Scientist: The target is a transcription initiation protein, or possibly one domain of it: MAKFITIGYGDRAGYESTAEVVREAAHTHDARLREAGAVMGAAGDPVRVRNHDGAGTRTDEGPYMRSDLPVAGFALIEAADIGEATRLVSQTPCAVAQGVVEIWPLTAP

The starting nanobody, numbered sequentially along its chain, is: EVQLLESGGGLVQPGGSLRLSCAASGRAGIVLSMAWFRQAPGKERELVSEIFFEGYTLYADSVKGRFTISRDNSKNTLYLQMNSLKPEDTAVYYCNALVIDDDELYDYWGQGTLVTVSS

Colleague: All the structures and outcomes here are predicted by computation, and none is measured.

Scientist: What does V31L do in the binder's CDR1?

Colleague: It scores above the starting design and becomes the incumbent. Neither valine nor leucine makes a steady contact with the target, so the contacts don't explain the gain. The longer side chain might help settle the binder's own loop, but that is a guess.

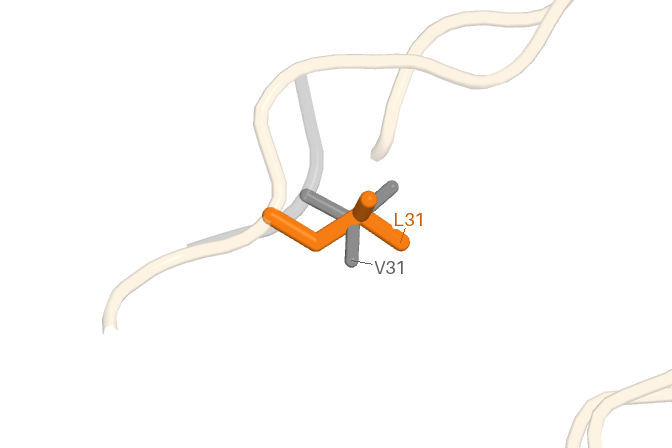
V31L with no target residue near enough to draw, in close-up colours of gray for the old side chain, orange for the new and blue for target residues. These views use one predicted model apiece and draw its polar contacts as dashes; a bond that most other predictions lack is treated as absent in the text.

Scientist: Keeping L31, how does N96H in CDR3 fare?

Colleague: It is a far poorer predicted binder than the incumbent. The binder's N96 hydrogen-bonds to R32, a helical arginine of the target that several binder side chains surround. With histidine there is no reliable pose. The ring may be too bulky for that space, or may present its acceptor at the wrong angle.

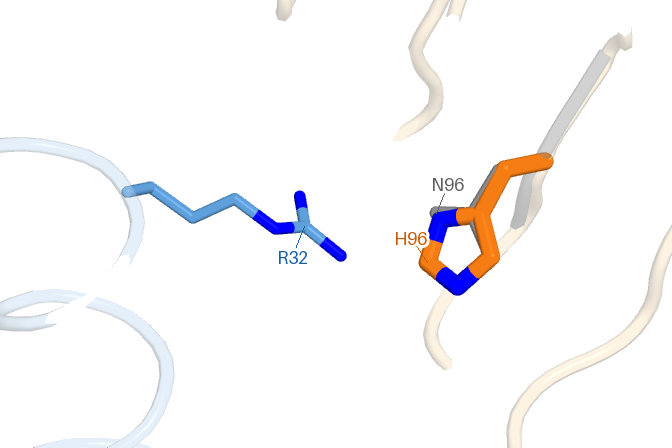
N96H laid onto the earlier design's pose, with target R32.

Scientist: What about D107Y, further along CDR3?

Colleague: It scores about level with the incumbent, so it is not kept. The aspartate forms a salt bridge with target R32, whereas tyrosine rests against target T28 and hydrogen-bonds to it. The binder's D61 also stops sitting close to the like-charged E78 of the target. These gains plausibly offset the lost salt bridge.

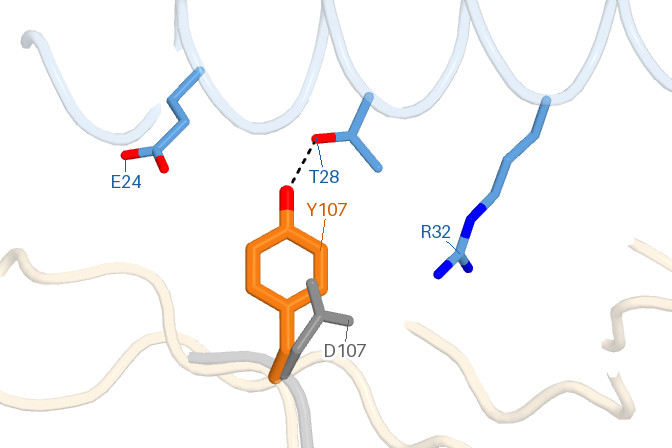
D107Y with target E24, T28 and R32.

Scientist: And Y56S+D107E, one change in CDR2 and one in CDR3?

Colleague: The pair is computed to be strongly favorable, and both changes enter the incumbent. Y56 lies against target R87, while the small serine touches target L88. E107 keeps the salt bridge to target R32 with a side chain one carbon longer. Other binder residues gain contacts with the target too: F52 with L88, E54 with R87, and L98 with R32. Removing the ring may let CDR2 settle closer, though this variant cannot divide the credit between the changes.

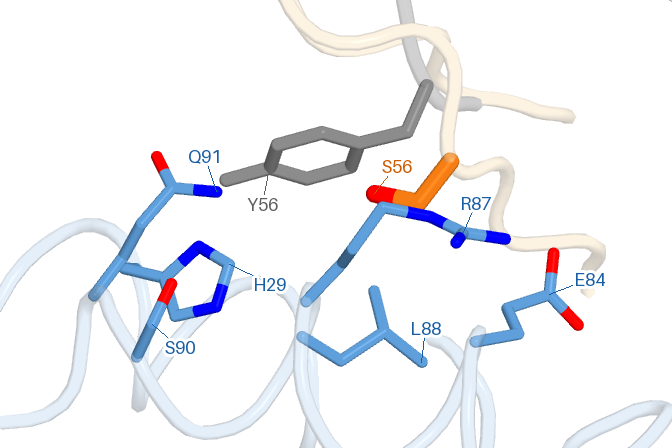
Y56S with target H29, E84, R87, L88, S90 and Q91.

Scientist: What happens with I100Y+L105K, both in CDR3?

Colleague: That variant scores far below the incumbent. The binder's I100 sits on target V21, and its L105 on target E24 and A25, along one helix. After the changes, the binder cannot be placed with confidence. Lysine might seem a natural partner for E24, but this patch may prefer compact aliphatic side chains. Either change could be responsible.

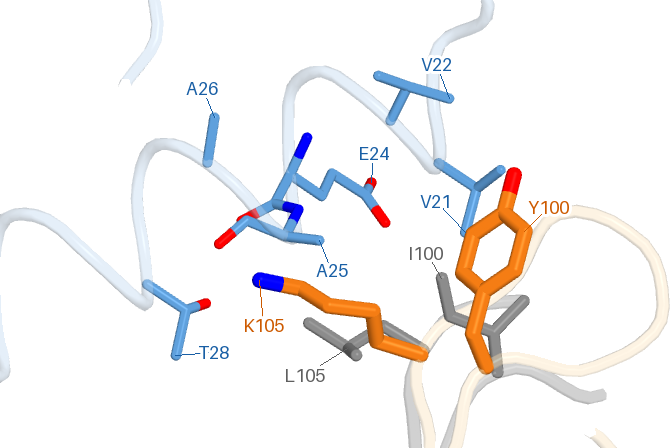
I100Y+L105K laid onto the earlier design's pose, with target V21, V22, E24, A25, A26 and T28.

Scientist: Suppose only position 105 changes, as L105Y?

Colleague: The change is computed to be strongly unfavorable. Tyrosine keeps the contact with target A25, gives up E24, and reaches T28, where it adds a hydrogen bond. Meanwhile the binder's L98 loses its own contact with T28. The ring seems to displace a useful neighbor, and the new hydrogen bond does not make up for it.

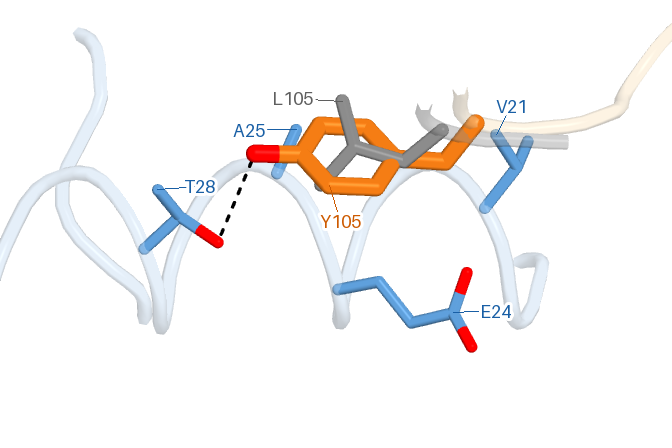
L105Y with target V21, E24, A25 and T28.

Scientist: How does L58M in CDR2 compare?

Colleague: It is a much poorer predicted binder. Leucine and methionine touch the same target residues, R32, L33, A36 and L88, although the binder's S56 shifts from target L88 to R87. So small a difference hardly explains the size of the loss. Perhaps a flexible, unbranched chain fills this largely hydrophobic site less snugly.

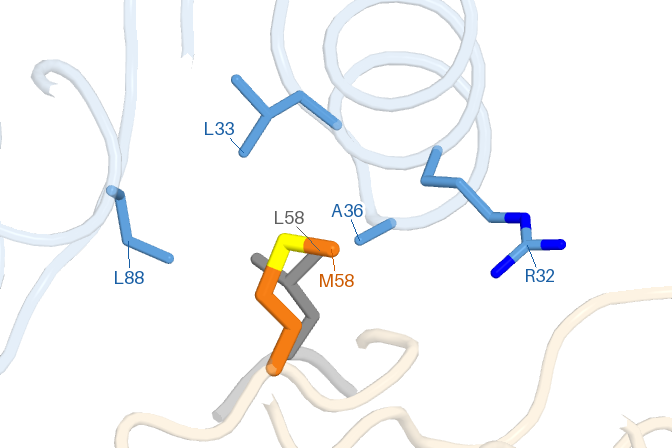
L58M with target R32, L33, A36 and L88.

Scientist: What of L58W+N96W?

Colleague: It scores far below the incumbent. The binder's L58 occupies that hydrophobic site and its N96 hydrogen-bonds to target R32, but two tryptophans leave no dependable pose. Both rings would have to fit near the same arginine, so crowding is a reasonable inference. Each position has already fared badly with another replacement, and neither can take the blame alone.

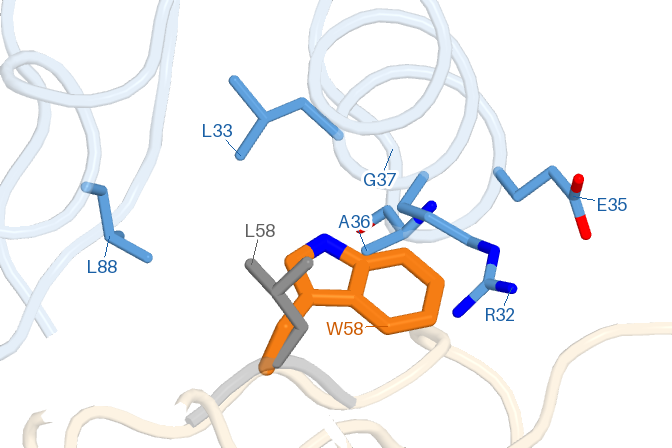
L58W laid onto the earlier design's pose, with target R32, L33, E35, A36, G37 and L88.

Scientist: Where does E54G+S56I in CDR2 land?

Colleague: The combination is computed to be highly unfavorable. In the incumbent, E54 lies against target R87 and hydrogen-bonds to target Q91, while S56 touches target L88. The variant has no convincing pose. Glycine removes a contacting side chain and may loosen the loop, and isoleucine adds bulk next to the helix. Their effects cannot be separated here.

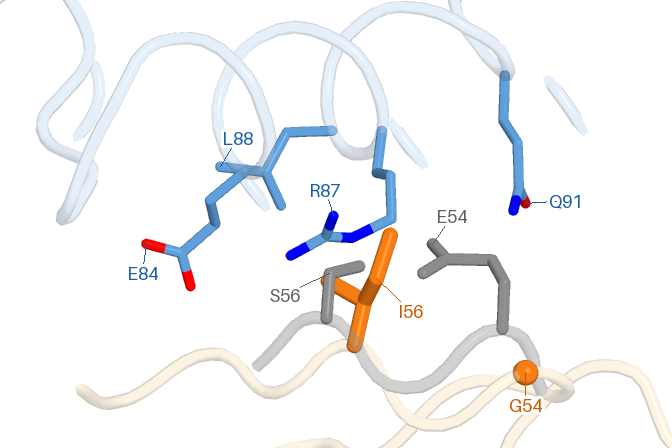
E54G+S56I with target E84, R87, L88 and Q91.

Scientist: What does E50L do, at the start of CDR2?

Colleague: It makes a poorer predicted binder. Leucine still touches target R32 but cannot form the glutamate's salt bridge. The binder's N96 and L98 lose their contacts with R32 as well, and its S56 trades contact with target L88 for a hydrogen bond to R87. This suggests that E50 both balances the arginine's charge and holds it where its other partners can reach it.

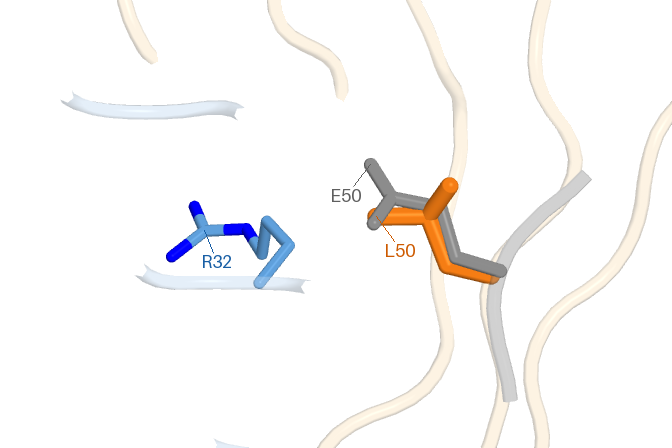
E50L with target R32.

Scientist: And L98S in CDR3?

Colleague: It scores far below the incumbent. Leucine spans target T28 and R32, whereas serine only grazes R32. The binder's framework residue L47 also loses its backbone hydrogen bond to target E35. An arginine has a nonpolar stem as well as a charged tip, and serine is probably too small and polar to cover that stem and the nearby threonine.

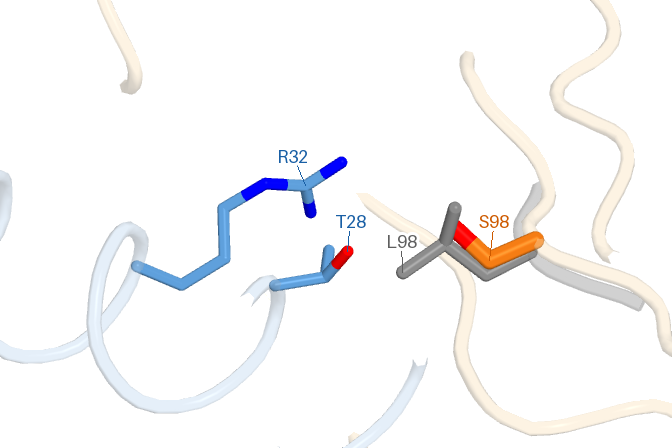
L98S with target T28 and R32.

Scientist: How about S56Y+D103N, which restores the original tyrosine?

Colleague: This is computed to be unfavorable against the incumbent. Tyrosine contacts both R87 and L88 of the target, but the binder's E54 loses its contact with R87. In CDR3, position 103 only brushes target V21 as either aspartate or asparagine. That points to the tyrosine as the likelier cause and fits a preference for a small residue at 56, though the lost charge at 103 could also matter.

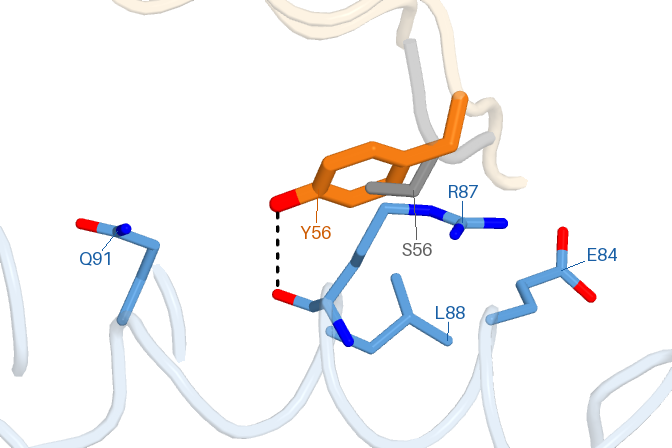
S56Y with target E84, R87, L88 and Q91.

Scientist: What is the result for L58I?

Colleague: It is a better predicted binder, and it becomes the incumbent. Isoleucine touches the same target residues as leucine, R32, L33, A36 and L88, and the binder's L47 loses its backbone hydrogen bond to target E35. The contacts therefore don't account for the gain. Branching nearer the backbone may suit the site's shape or steady the binder's strand. Given methionine's result, shape seems to matter here beyond hydrophobicity.

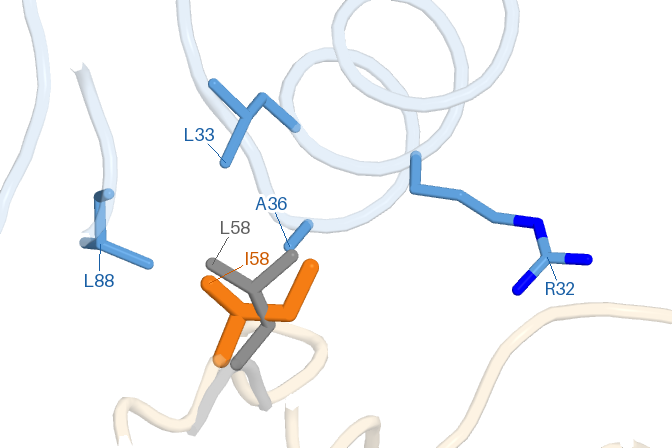
L58I with target R32, L33, A36 and L88.

Scientist: With I58 in place, what does S56E do?

Colleague: It scores far below the new incumbent. Serine now nestles against target E84 and L88, and glutamate leaves both to form a salt bridge with target R87. The binder's E54 loses its contact with R87, and its T57 loses a backbone hydrogen bond to E84. The new charge pair seems to cost the loop its close fit, and an acid near E84 may also be repelled.

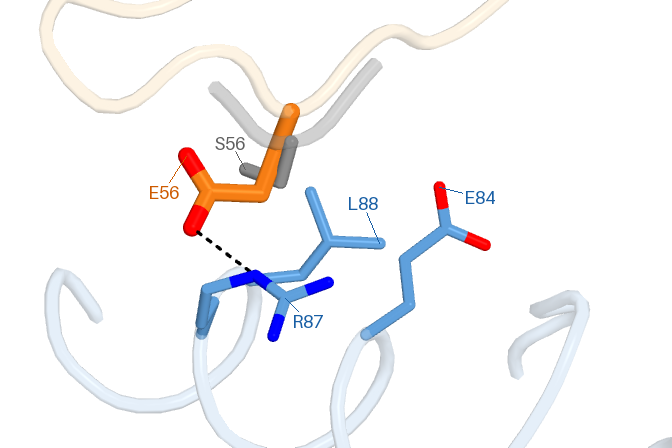
S56E with target E84, R87 and L88.

Scientist: How does E50W+Y59V in CDR2 fare?

Colleague: It is a far poorer predicted binder, and it yields no trustworthy pose. The binder's E50 forms a salt bridge with target R32, while its Y59 makes only marginal contact with target A36. Swapping the acid for a large ring is the likelier cause, in line with E50L, but an effect of valine on the binder's fold cannot be excluded.

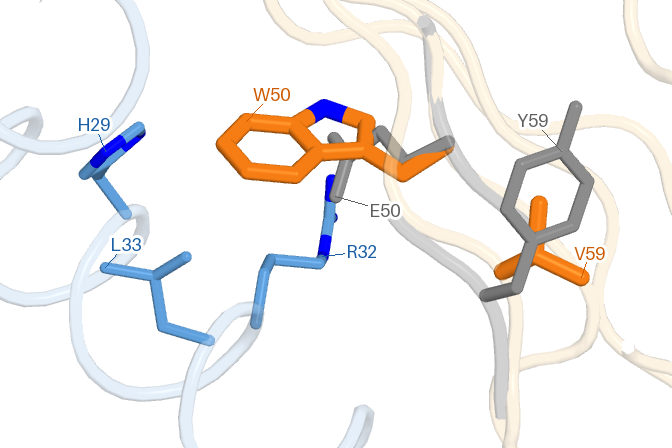
E50W+Y59V with target H29, R32 and L33.

Scientist: And E104V+L105Y in CDR3?

Colleague: The pair is computed to be strongly unfavorable. Position 104 scarcely reaches target V21 with either side chain. At 105, leucine's contact with target E24 gives way to tyrosine lying on A25 and T28 and hydrogen-bonding to T28. This resembles L105Y alone, so tyrosine is the probable cause, and valine does not rescue it.

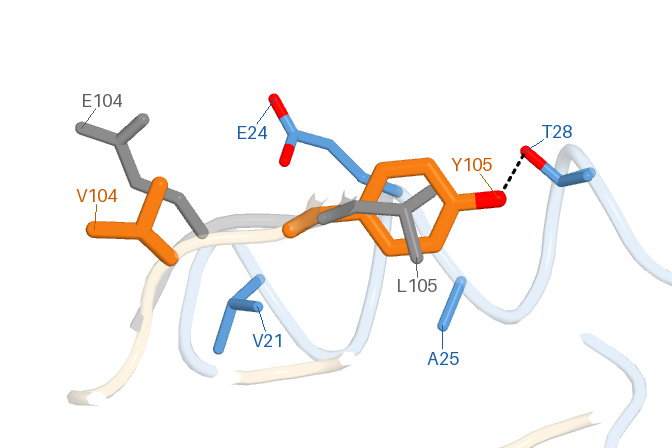
E104V+L105Y with target V21, E24, A25 and T28.

Scientist: Which design comes out best overall?

Colleague: The one carrying V31L+Y56S+L58I+D107E. It is a far better predicted binder than the starting design, and its interface is modelled with confidence.

Its sequence is: EVQLLESGGGLVQPGGSLRLSCAASGRAGILLSMAWFRQAPGKERELVSEIFFEGSTIYADSVKGRFTISRDNSKNTLYLQMNSLKPEDTAVYYCNALVIDDDELYEYWGQGTLVTVSS

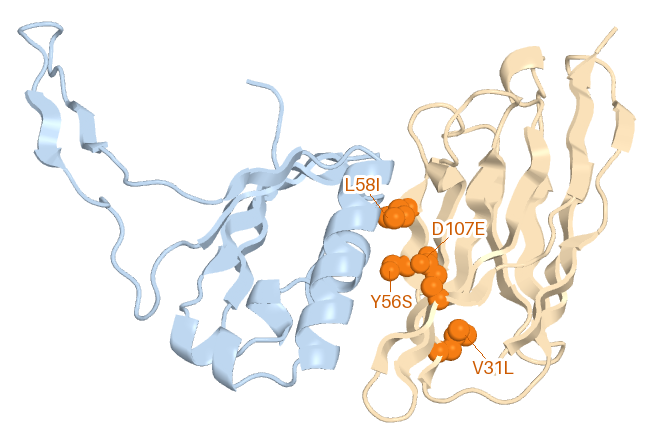
The whole final complex, with the target in pale blue, the binder in pale orange and the side chains that differ from the start as orange spheres.

Scientist: So what does this target want from a binder?

Colleague: The predictions favor a binder built around target R32. The binder's E50 and E107 supply salt bridges, N96 supplies a hydrogen bond, and F37, L47, I58 and L98 surround the side chain. The acid at 50, the compact amide at 96 and the leucine at 98 all look important. Position 107 is more forgiving, since tyrosine roughly matches aspartate there.

Along the target helix from V21 to T28, the predictions favor keeping the binder's aliphatic I100, L105 and L98. At the patch formed by target L33, A36 and L88, they favor a branched hydrophobic residue at binder position 58, with isoleucine ahead of leucine. Against target E84 to Q91, they favor a small serine at 56, which appears to leave room for the binder's F52, E54 and T57 to make contact. Leucine at 31 also helps, for no reason visible at the interface.

They disfavor rings at binder positions 96 and 105, methionine at 58, larger residues at 56, and loss of the acid at 50 or the bulk at 98. A new hydrogen bond or salt bridge is not expected to help when it costs neighboring residues their fit.